Sequence changes in a nanobody against an SRPBCC domain-containing protein

Target, an SRPBCC domain-containing protein: MKELFKTDNHLEPILIVDYEINANCNSVYHAWTELEVFKKWFCPTGFSIVQAEMDLKVGGYFRIHMKSPEGEIYPTKGEYILLDKPNRLVYRDSWDDNRENNEPIITEIIFESLGNKTLMKVYSSFATEKQKENVLSLGITDGWKMFFENLNRVFKEQV
Starting binder, a nanobody numbered sequentially along the chain shown: QVQLVESVGGLVQPGDSLRLSCAASGPYVDTYGFAWFRQVPGKEREFVSHIGYSGSTHYADSVEGRFTISRDSAKRTVYLQMNTLAPEDTAAYYCAAAPPFPKYIDGEEAYTSWGQGTLVTVSS

This is the structural model for those sequences.
């Protein structure tokens, strides 16, 4: 097992969720790293995407700006730190605006092969205990489960 | 648009229990997480409890062990069971709703919809 990504500026990584995807690791990794596929699932059910960009390189960014049914904009951003296809990817997770208290969360996705399926594991490293408490209290695990249900739906609907 | 309507609160004695409900309606409301906040007049609104899409729960230290949040997806209703009430629990209680996200969301800003609030008074 590879050692988890760590940095001096963040707390130890913690497992947020694991989830089984009905596709092999190369396919699941592709779904994270091909913008037109990523857009199909990296959005809550009922939301629409109003802006999407991806520069797939270390130091590059993805930007997914989502719009709720009520019209609220959720401008998400990830800065790629590590791209180890098809085993893992790591990015700095933050809001794509000039808000206060926008310290990045380090998100690491591990893709563990189960043959024709993948066990996907999401780890988060928080900047502070306060950030960790706040984010966990708002149900980050539920958000990831929603996205991954959508991801499985994408593979189920492919011909 | 998600709309939230709290039940009528009440006037109770110390040590009593009271159950609040919050009826939720609107598009995709079944995917949302819900919370209760409370506000003593003249003070900032404070977090009380949260229940997520999958049923996971979280509580402020001041109410843990005494309050229980739950949800009934079929009725689209969120409940707050408040046991062992004390005068310090006197406040306006607000139901709030937020979409599910894996992203960091700071405090009240996570919540896109709010009820009008309902008063709970615990006499001394």
């Amino acid at each position: 097992m590879k050692e988890l990504f760590k940095t001096d500026n963040h707390l130890e990584p913690i497992l947020i969720v694991d989830y089984e995807i009905n596709a092999n690791c190369n396919s699941v990794y592709h779904a994270w790293t091909e913008l037109e596929v990523f857009k199909k699932w990296f959005c809550p059910t009922g939301f629409s995407i109003v802006q999407a960009e991806m520069d797939l390189k270390v130091g590059g960014y993805f930007r997914i700006h989502m719009k709720s049914p009520e019209g609220e904009i959720y401008p998400t951003k990830g800065e790629y730190i590590l791209l180890d296809k098809p085993n893992r990817l790591v990015y700095r997770d933050s809001w794509d605006d000039n808000r206060e208290n926008n310290e990045p969360i380090i998100t690491e996705i591990i893709f563990e092969s189960l043959g024709n399926k993948t066990l996907m594991k999401v780890y988060s490293s928080f900047a502070t205990e306060k950030q960790k408490e706040n984010v966990l209290s708002l149900g980050i695990t539920d958000g990831w489960k929603m996205f991954f249900e959508n991801l499985n739906r994408v593979f189920k609907e492919q011909v | 648009q998600v709309q939230l309507v709290e039940s009528v609160g009440g006037l109770v004695q110390p040590g009593d229990s009271l159950r609040l409900s919050c009826a939720a309606s609107g598009p995709y409301v079944d995917t949302y997480g819900f919370a209760w906040f409370r506000q003593v007049p003249g003070k900032e609104r404070e977090f009380v409890s949260h229940i997520g899409y999958s049923g996971s729960t979280h509580y402020a230290d001041s109410v843990e062990g005494r309050f229980t949040i739950s949800r009934d997806s079929a009725k689209r209703t969120v409940y707050l069971q408040m046991n062992t009430l004390a005068p310090e629990d006197t406040a306006a209680y607000y139901c709030a709703a937020a979409p599910p996200f894996p992203k960091y969301i700071d405090g009240e800003e996570a919540y896109t919809s709010w009820g009008q609030g309902t008063l709970v008074t615990v006499s001394s």

Every structure and binding effect below is a structure prediction model's reasonable guess, not a laboratory measurement.

1. Problem: What happens to binding of the target when the binder carries F101L, a change in CDR3?
Solution: Binding probably improves on the starting design, so L101 is carried forward in the new running best. F101 lies against target residues P44, F47, M66 and Y74, while L101 keeps only P44 and Y74. The local contacts therefore don't explain the gain. Elsewhere, binder H58 picks up a side-chain hydrogen bond to the backbone of target L136, which may help.

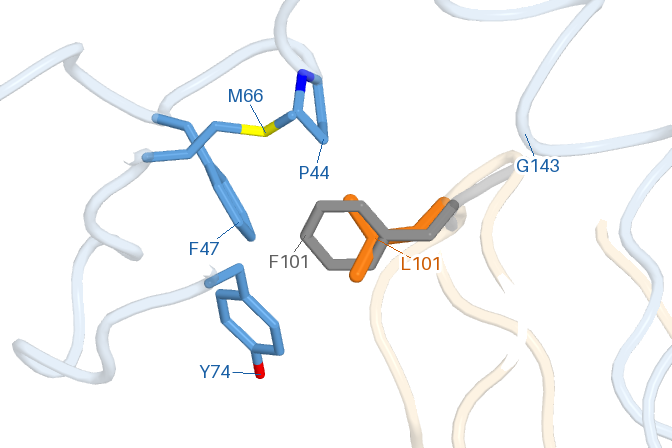
Close-up of F101L, with the old side chain gray, the new one orange and target residues P44, F47, M66, Y74 and G143 blue. Only one of the repeated predictions is pictured each time, with dashes for its possible hydrogen bonds; only those that persist from model to model count as bonds in the text.

2. Problem: Does P102R + Y104R, both in CDR3, make the binder–target association less stable?
Solution: Yes, association is predicted to become far less stable, and the running best stays. P102 rests on G143, W144 and F147 of a target helix; Y104 touches target I105 and V135, and its backbone hydrogen-bonds to W95. The model finds no reliable placement for the double mutant. Two positive charges probably suit these largely nonpolar surroundings badly, though the pair can't be separated.

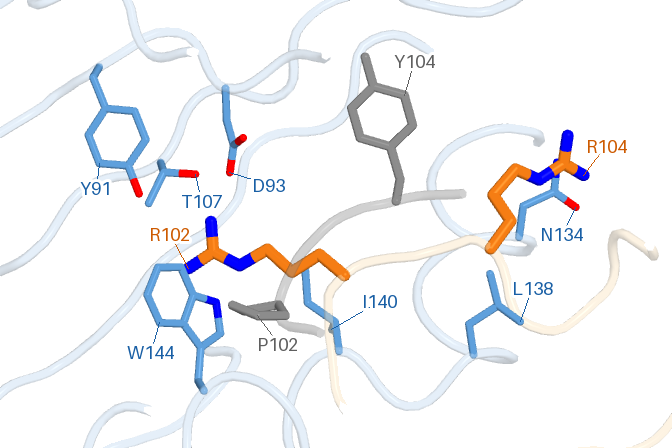
Close-up of P102R + Y104R laid onto the earlier design's pose, with target residues Y91, D93, T107, N134, L138, I140 and W144.

3. Problem: Should I expect Y28L, in CDR1, to boost binding?
Solution: No, expect no real change; the running best keeps Y28. The tyrosine sits on target loop residues T45, G46 and P69. The leucine holds G46 and P69 and exchanges T45 for F47. A nonpolar side chain of moderate size seems able to do much the same job here.

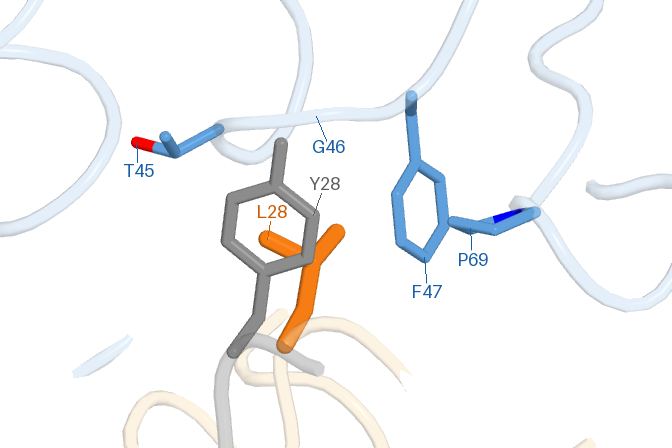
Close-up of Y28L with target residues T45, G46, F47 and P69.

4. Problem: Does Y104W, in CDR3, disrupt the binder's association with the target?
Solution: No, association is probably unaffected, and Y104 stays in the running best. W104 keeps the backbone hydrogen bond to target W95 and the contacts with I105 and V135, then adds D93, S94 and W95. One large aromatic replaces another, and the extra contact brings no predicted benefit.

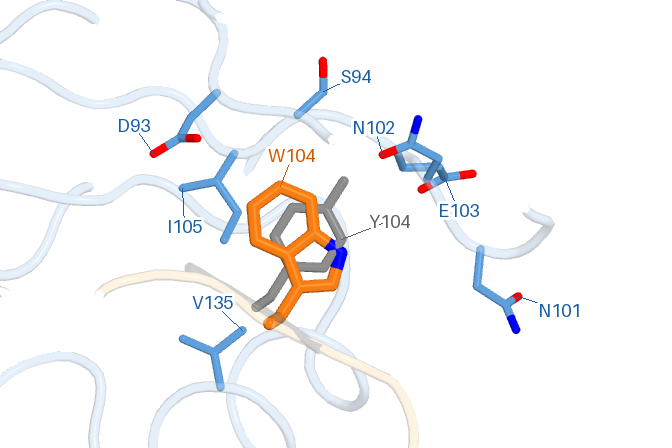
Close-up of Y104W with target residues D93, S94, N101, N102, E103, I105 and V135.

5. Problem: What happens to binding when the binder carries P100K + L101M, neighbors in CDR3?
Solution: Binding probably deteriorates badly, and neither change is kept. P100 touches target M146, and L101 touches P44 and Y74; the mutant has no trustworthy pose to compare. Methionine is nonpolar like leucine, whereas lysine brings a charge next to M146. That makes lysine a suspect, but the pair doesn't settle it.

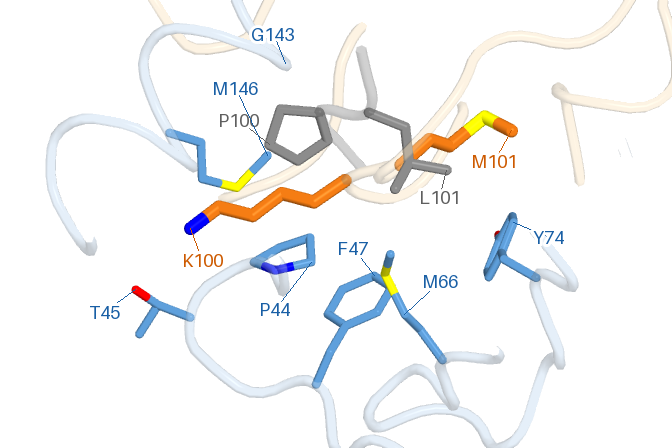
Close-up of P100K + L101M with target residues P44, T45, F47, M66, Y74, G143 and M146.

6. Problem: Does Y53N + T112W, in CDR2 and CDR3, make the association less stable?
Solution: Yes, association probably becomes less stable, and the running best stands. N53 keeps its backbone hydrogen bond to target D142 and still touches that residue. W112 moves onto E70 and E72, where T112 had hardly met the target. Meanwhile H58 loses its bond and packing at L136. A nonpolar ring against two acids may be a poor match, but the loss can't be assigned to either change.

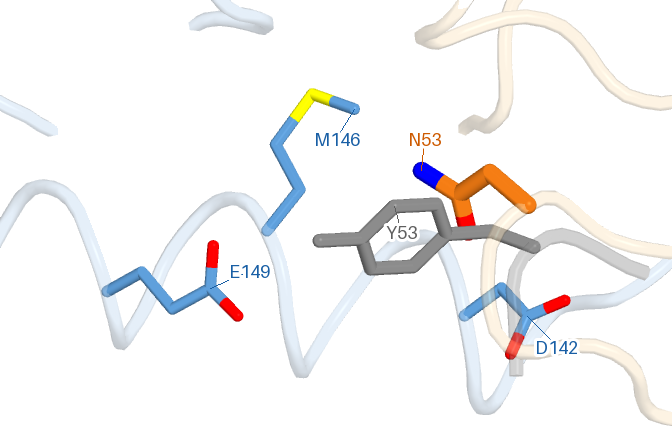
Close-up of Y53N with target residues D142, M146 and E149.

7. Problem: Should I expect T31Y, in CDR1, to boost binding?
Solution: No, expect no clear change, so T31 remains. The threonine touches target M146; the tyrosine keeps that contact and reaches T45 as well. The larger side chain is apparently tolerated, but its added contact earns nothing in the prediction.

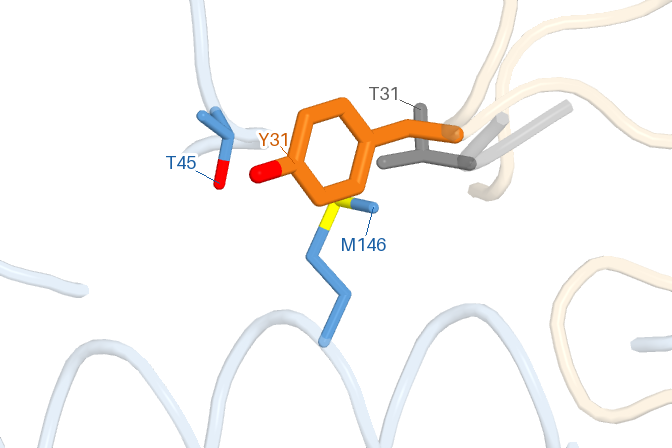
Close-up of T31Y with target residues T45 and M146.

8. Problem: Does P100Y, in CDR3, disrupt the binder's association with the target?
Solution: Yes, association is probably disrupted, and P100 is retained. Y100 keeps target M146 and gains D142, yet H58 lets go of L136 and binder I105 leaves Y74. The bulky ring may cost more among its neighbors than it adds itself.

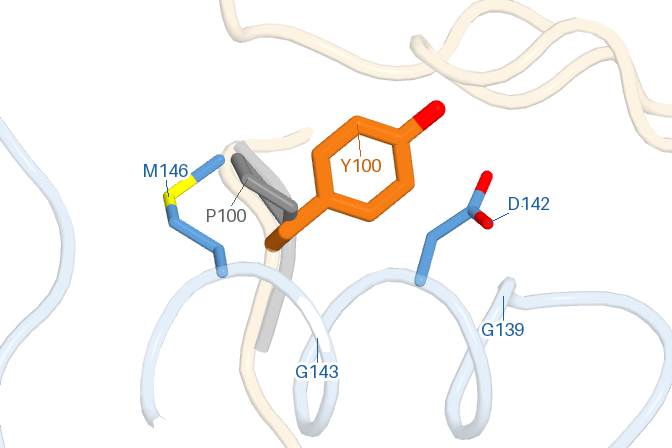
Close-up of P100Y with target residues G139, D142, G143 and M146.

9. Problem: What happens to binding when the binder carries Y53A + Y104K, in CDR2 and CDR3?
Solution: Binding probably deteriorates, and the running best is unchanged. A53 keeps the backbone hydrogen bond to target D142 but loses the side-chain packing there. K104 retains all of Y104's listed contacts: W95, I105 and V135. Alanine's small size and lysine's charge are both plausible causes, and this mutant can't tell them apart.

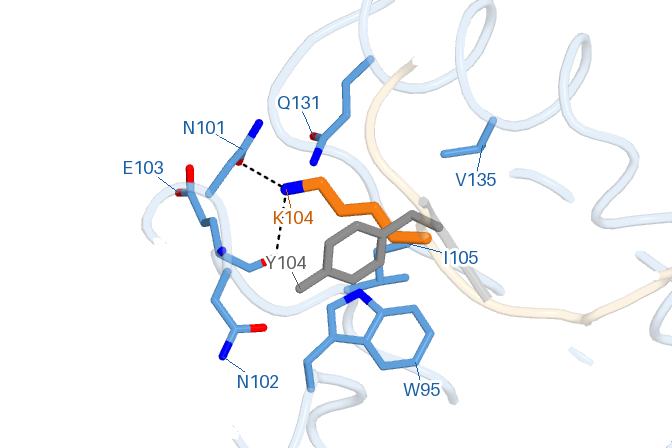
Close-up of Y104K with target residues W95, N101, N102, E103, I105, Q131 and V135.

10. Problem: Does S54R, in CDR2, make the association less stable?
Solution: No, stability is predicted to be about the same, and S54 stays. The serine bonds to target D142 through both backbone and side chain. The arginine keeps the backbone bond, packs on D142 and forms a salt bridge with E149. One polar interaction seems to be traded for another of similar worth.

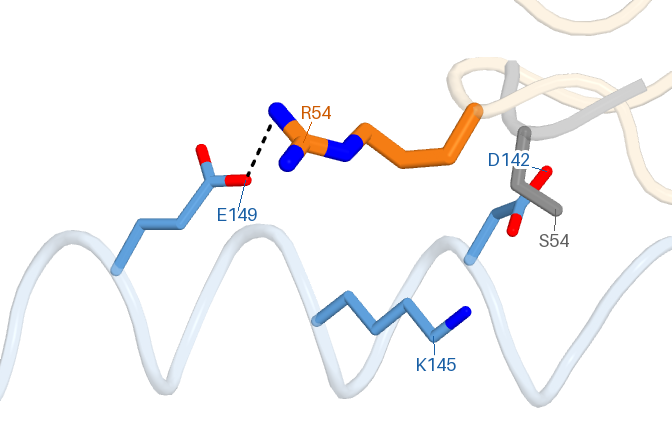
Close-up of S54R with target residues D142, K145 and E149.

11. Problem: Should I expect H58Y + D106P, in CDR2 and CDR3, to boost binding?
Solution: Yes, a boost is likely, and both changes enter the new running best. Y58 stays on target S137 but gives up H58's contacts with L136, including the hydrogen bond. P106 still touches N101 without D106's hydrogen bond. These contacts don't explain the gain, although binder P27, P99 and P100 newly meet P69, Y74 and P44. The two changes share the credit.

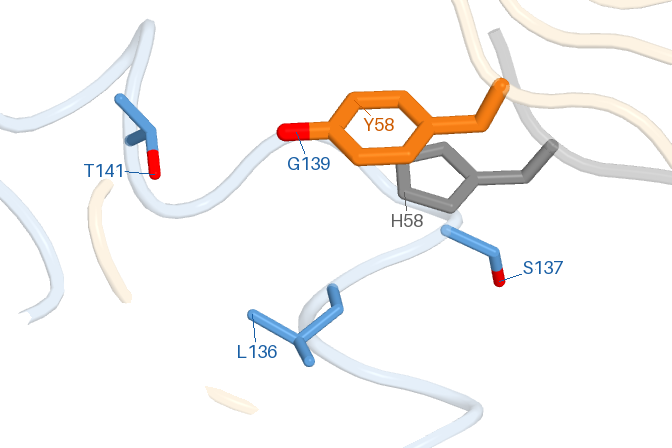
Close-up of H58Y with target residues L136, S137, G139 and T141.

12. Problem: Does H50L + Y53M, both in CDR2, disrupt the association?
Solution: Yes, association is probably disrupted severely, and neither change is kept. L50 holds H50's places on target S137 and L138. M53 keeps the backbone bond to D142 and the packing on M146 but loses E149, to which Y53's side chain hydrogen-bonds. Methionine can't replace that bond, which may contribute; the share due to H50L is unknown.

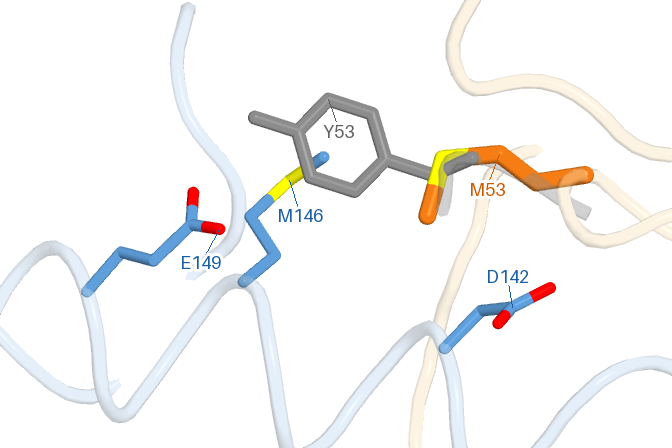
Close-up of Y53M with target residues D142, M146 and E149.

13. Problem: What happens to binding when the binder carries Y28L + G52N, in CDR1 and CDR2?
Solution: Binding probably deteriorates greatly, and the running best stands. L28 keeps target G46 and P69. N52 gains a side-chain hydrogen bond to the backbone of G139 and packs on D142, but Y53 loses E149 and S56 loses its bond to D142. Y28L alone was neutral in an earlier background, so suspicion falls on G52N without being proved.

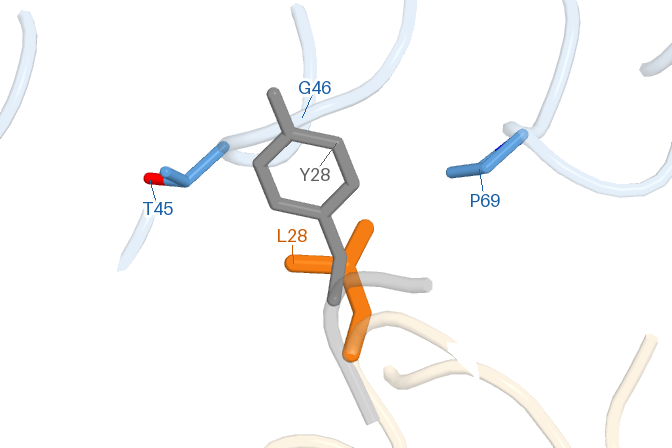
Close-up of Y28L with target residues T45, G46 and P69.

14. Problem: Does Y28I + L101F, in CDR1 and CDR3, make the association less stable?
Solution: Yes, association probably becomes less stable, so Y28 and L101 stay. F101 regains target F47 and M66 alongside P44 and Y74, while I28 touches F47 and P69 but leaves T45 and G46. The result agrees with the earlier preference for leucine at 101, though I28 may share the blame. More contact at 101 again fails to mean better predicted binding.

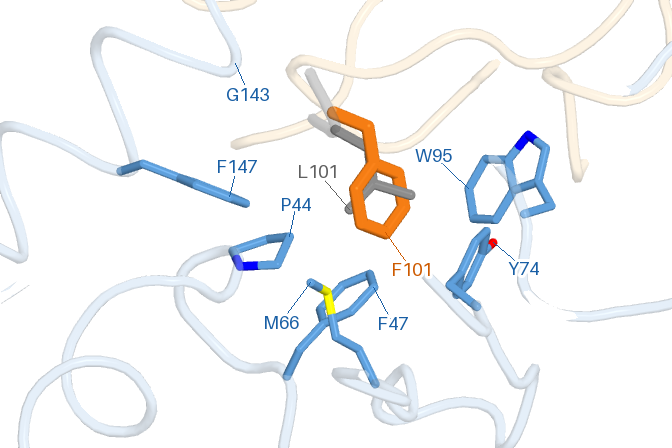
Close-up of L101F with target residues P44, F47, M66, Y74, W95, G143 and F147.

15. Problem: Should I expect Y58L + Y111R, in CDR2 and CDR3, to boost binding?
Solution: No, expect a decline; both tyrosines remain. L58 shifts from target S137 to L136. R111 leaves L138 for salt bridges with E72 and D97, but it also lies close to R99. Repulsion between those like charges may offset some of the gain, and the two changes can't be judged separately.

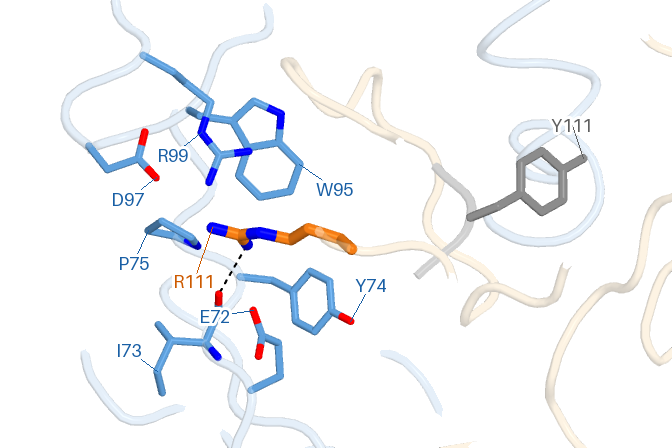
Close-up of Y111R, the old binder laid onto the new pose, with target residues E72, I73, Y74, P75, W95, D97 and R99.

16. Problem: Does P100E + P102L, both in CDR3, disrupt the binder's association with the target?
Solution: No, association is probably promoted, and strongly; both changes join the new running best. E100 keeps target M146 and swaps P44 for G143. L102 holds G143, W144 and F147 and adds I140. The backbones of S54 and G55 also gain hydrogen bonds to D142. Leucine's larger nonpolar side chain plausibly suits this helix, but the gain belongs to the pair.

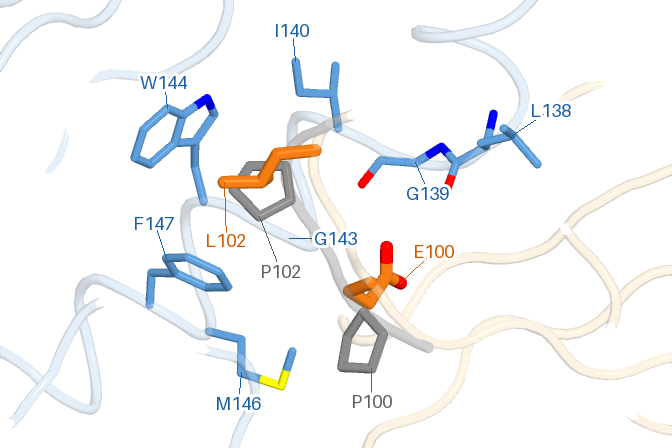
Close-up of P100E + P102L with target residues L138, G139, I140, G143, W144, M146 and F147.

17. Problem: What happens to binding when the binder carries Y53F + L102G, in CDR2 and CDR3?
Solution: Binding probably deteriorates greatly, and the running best is unchanged. F53 keeps the backbone bond to target D142 and the packing on M146 and E149, losing only the side-chain bond to E149. G102 has no side chain to fill the space and scarcely meets I140, G143 or W144. That lost nonpolar contact is a likely contributor, but Y53F may matter too.

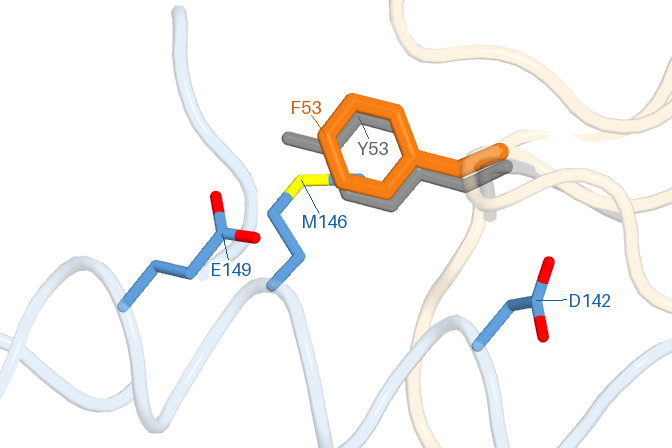
Close-up of Y53F with target residues D142, M146 and E149.

18. Problem: Does L102V, in CDR3, make the association less stable?
Solution: Yes, association probably becomes less stable, and L102 stays. V102 still touches target I140, G143, W144 and F147, so its own contacts don't reveal the cause. Valine is smaller and may fill the site less well. Elsewhere, Y58 loses its side-chain bond to the backbone of L136.

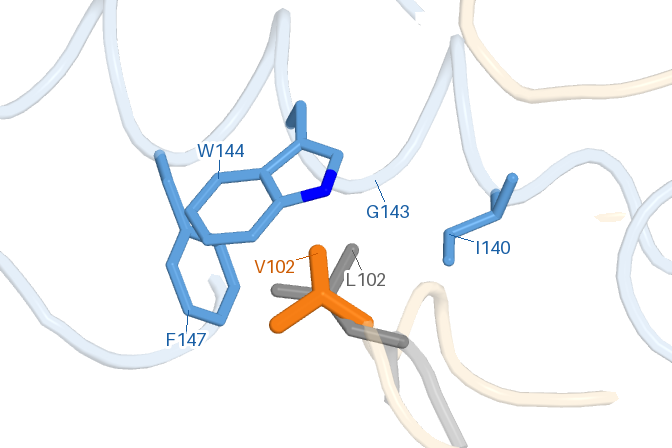
Close-up of L102V with target residues I140, G143, W144 and F147.

The overall best is the mutant with P100E + P102L added to F101L, H58Y and D106P, and its predicted binding is far better than the starting design's.
Final binder: QVQLVESVGGLVQPGDSLRLSCAASGPYVDTYGFAWFRQVPGKEREFVSHIGYSGSTYYADSVEGRFTISRDSAKRTVYLQMNTLAPEDTAAYYCAAAPELLKYIPGEEAYTSWGQGTLVTVSS

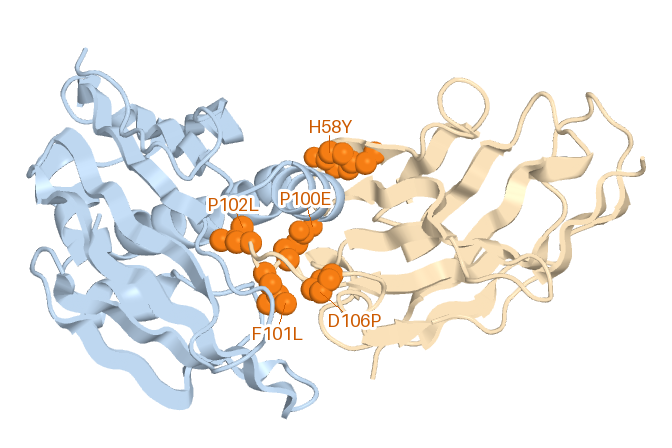
The whole final complex, with the target pale blue, the binder pale orange and the side chains that differ from the start as orange spheres.

What does this target want from a binder? The predictions favor a nonpolar CDR3 side chain at 102 against target I140, G143, W144 and F147. Leucine beats valine there, while glycine and arginine appear only in badly failing pairs. At 101, leucine is favored over phenylalanine despite touching less. At 100, glutamate works alongside L102, tyrosine is worse, and lysine appears only in a failing pair.

Position 104 accepts tyrosine or tryptophan; lysine and arginine there both came in losing pairs. Keeping Y53 is prudent, since all four replacements lost, though always with a partner change. CDR2 should also keep its hydrogen bonds to D142. K103, never varied, offers a positive charge to D93. Positions 28, 31 and 54 look more forgiving: Y28L, T31Y and S54R were each neutral alone.

Best avoided, as far as the predictions go, are positive charges at 100, 102 and 104, a shrunken side chain at 102, and the assumption that more contacts mean better predicted binding.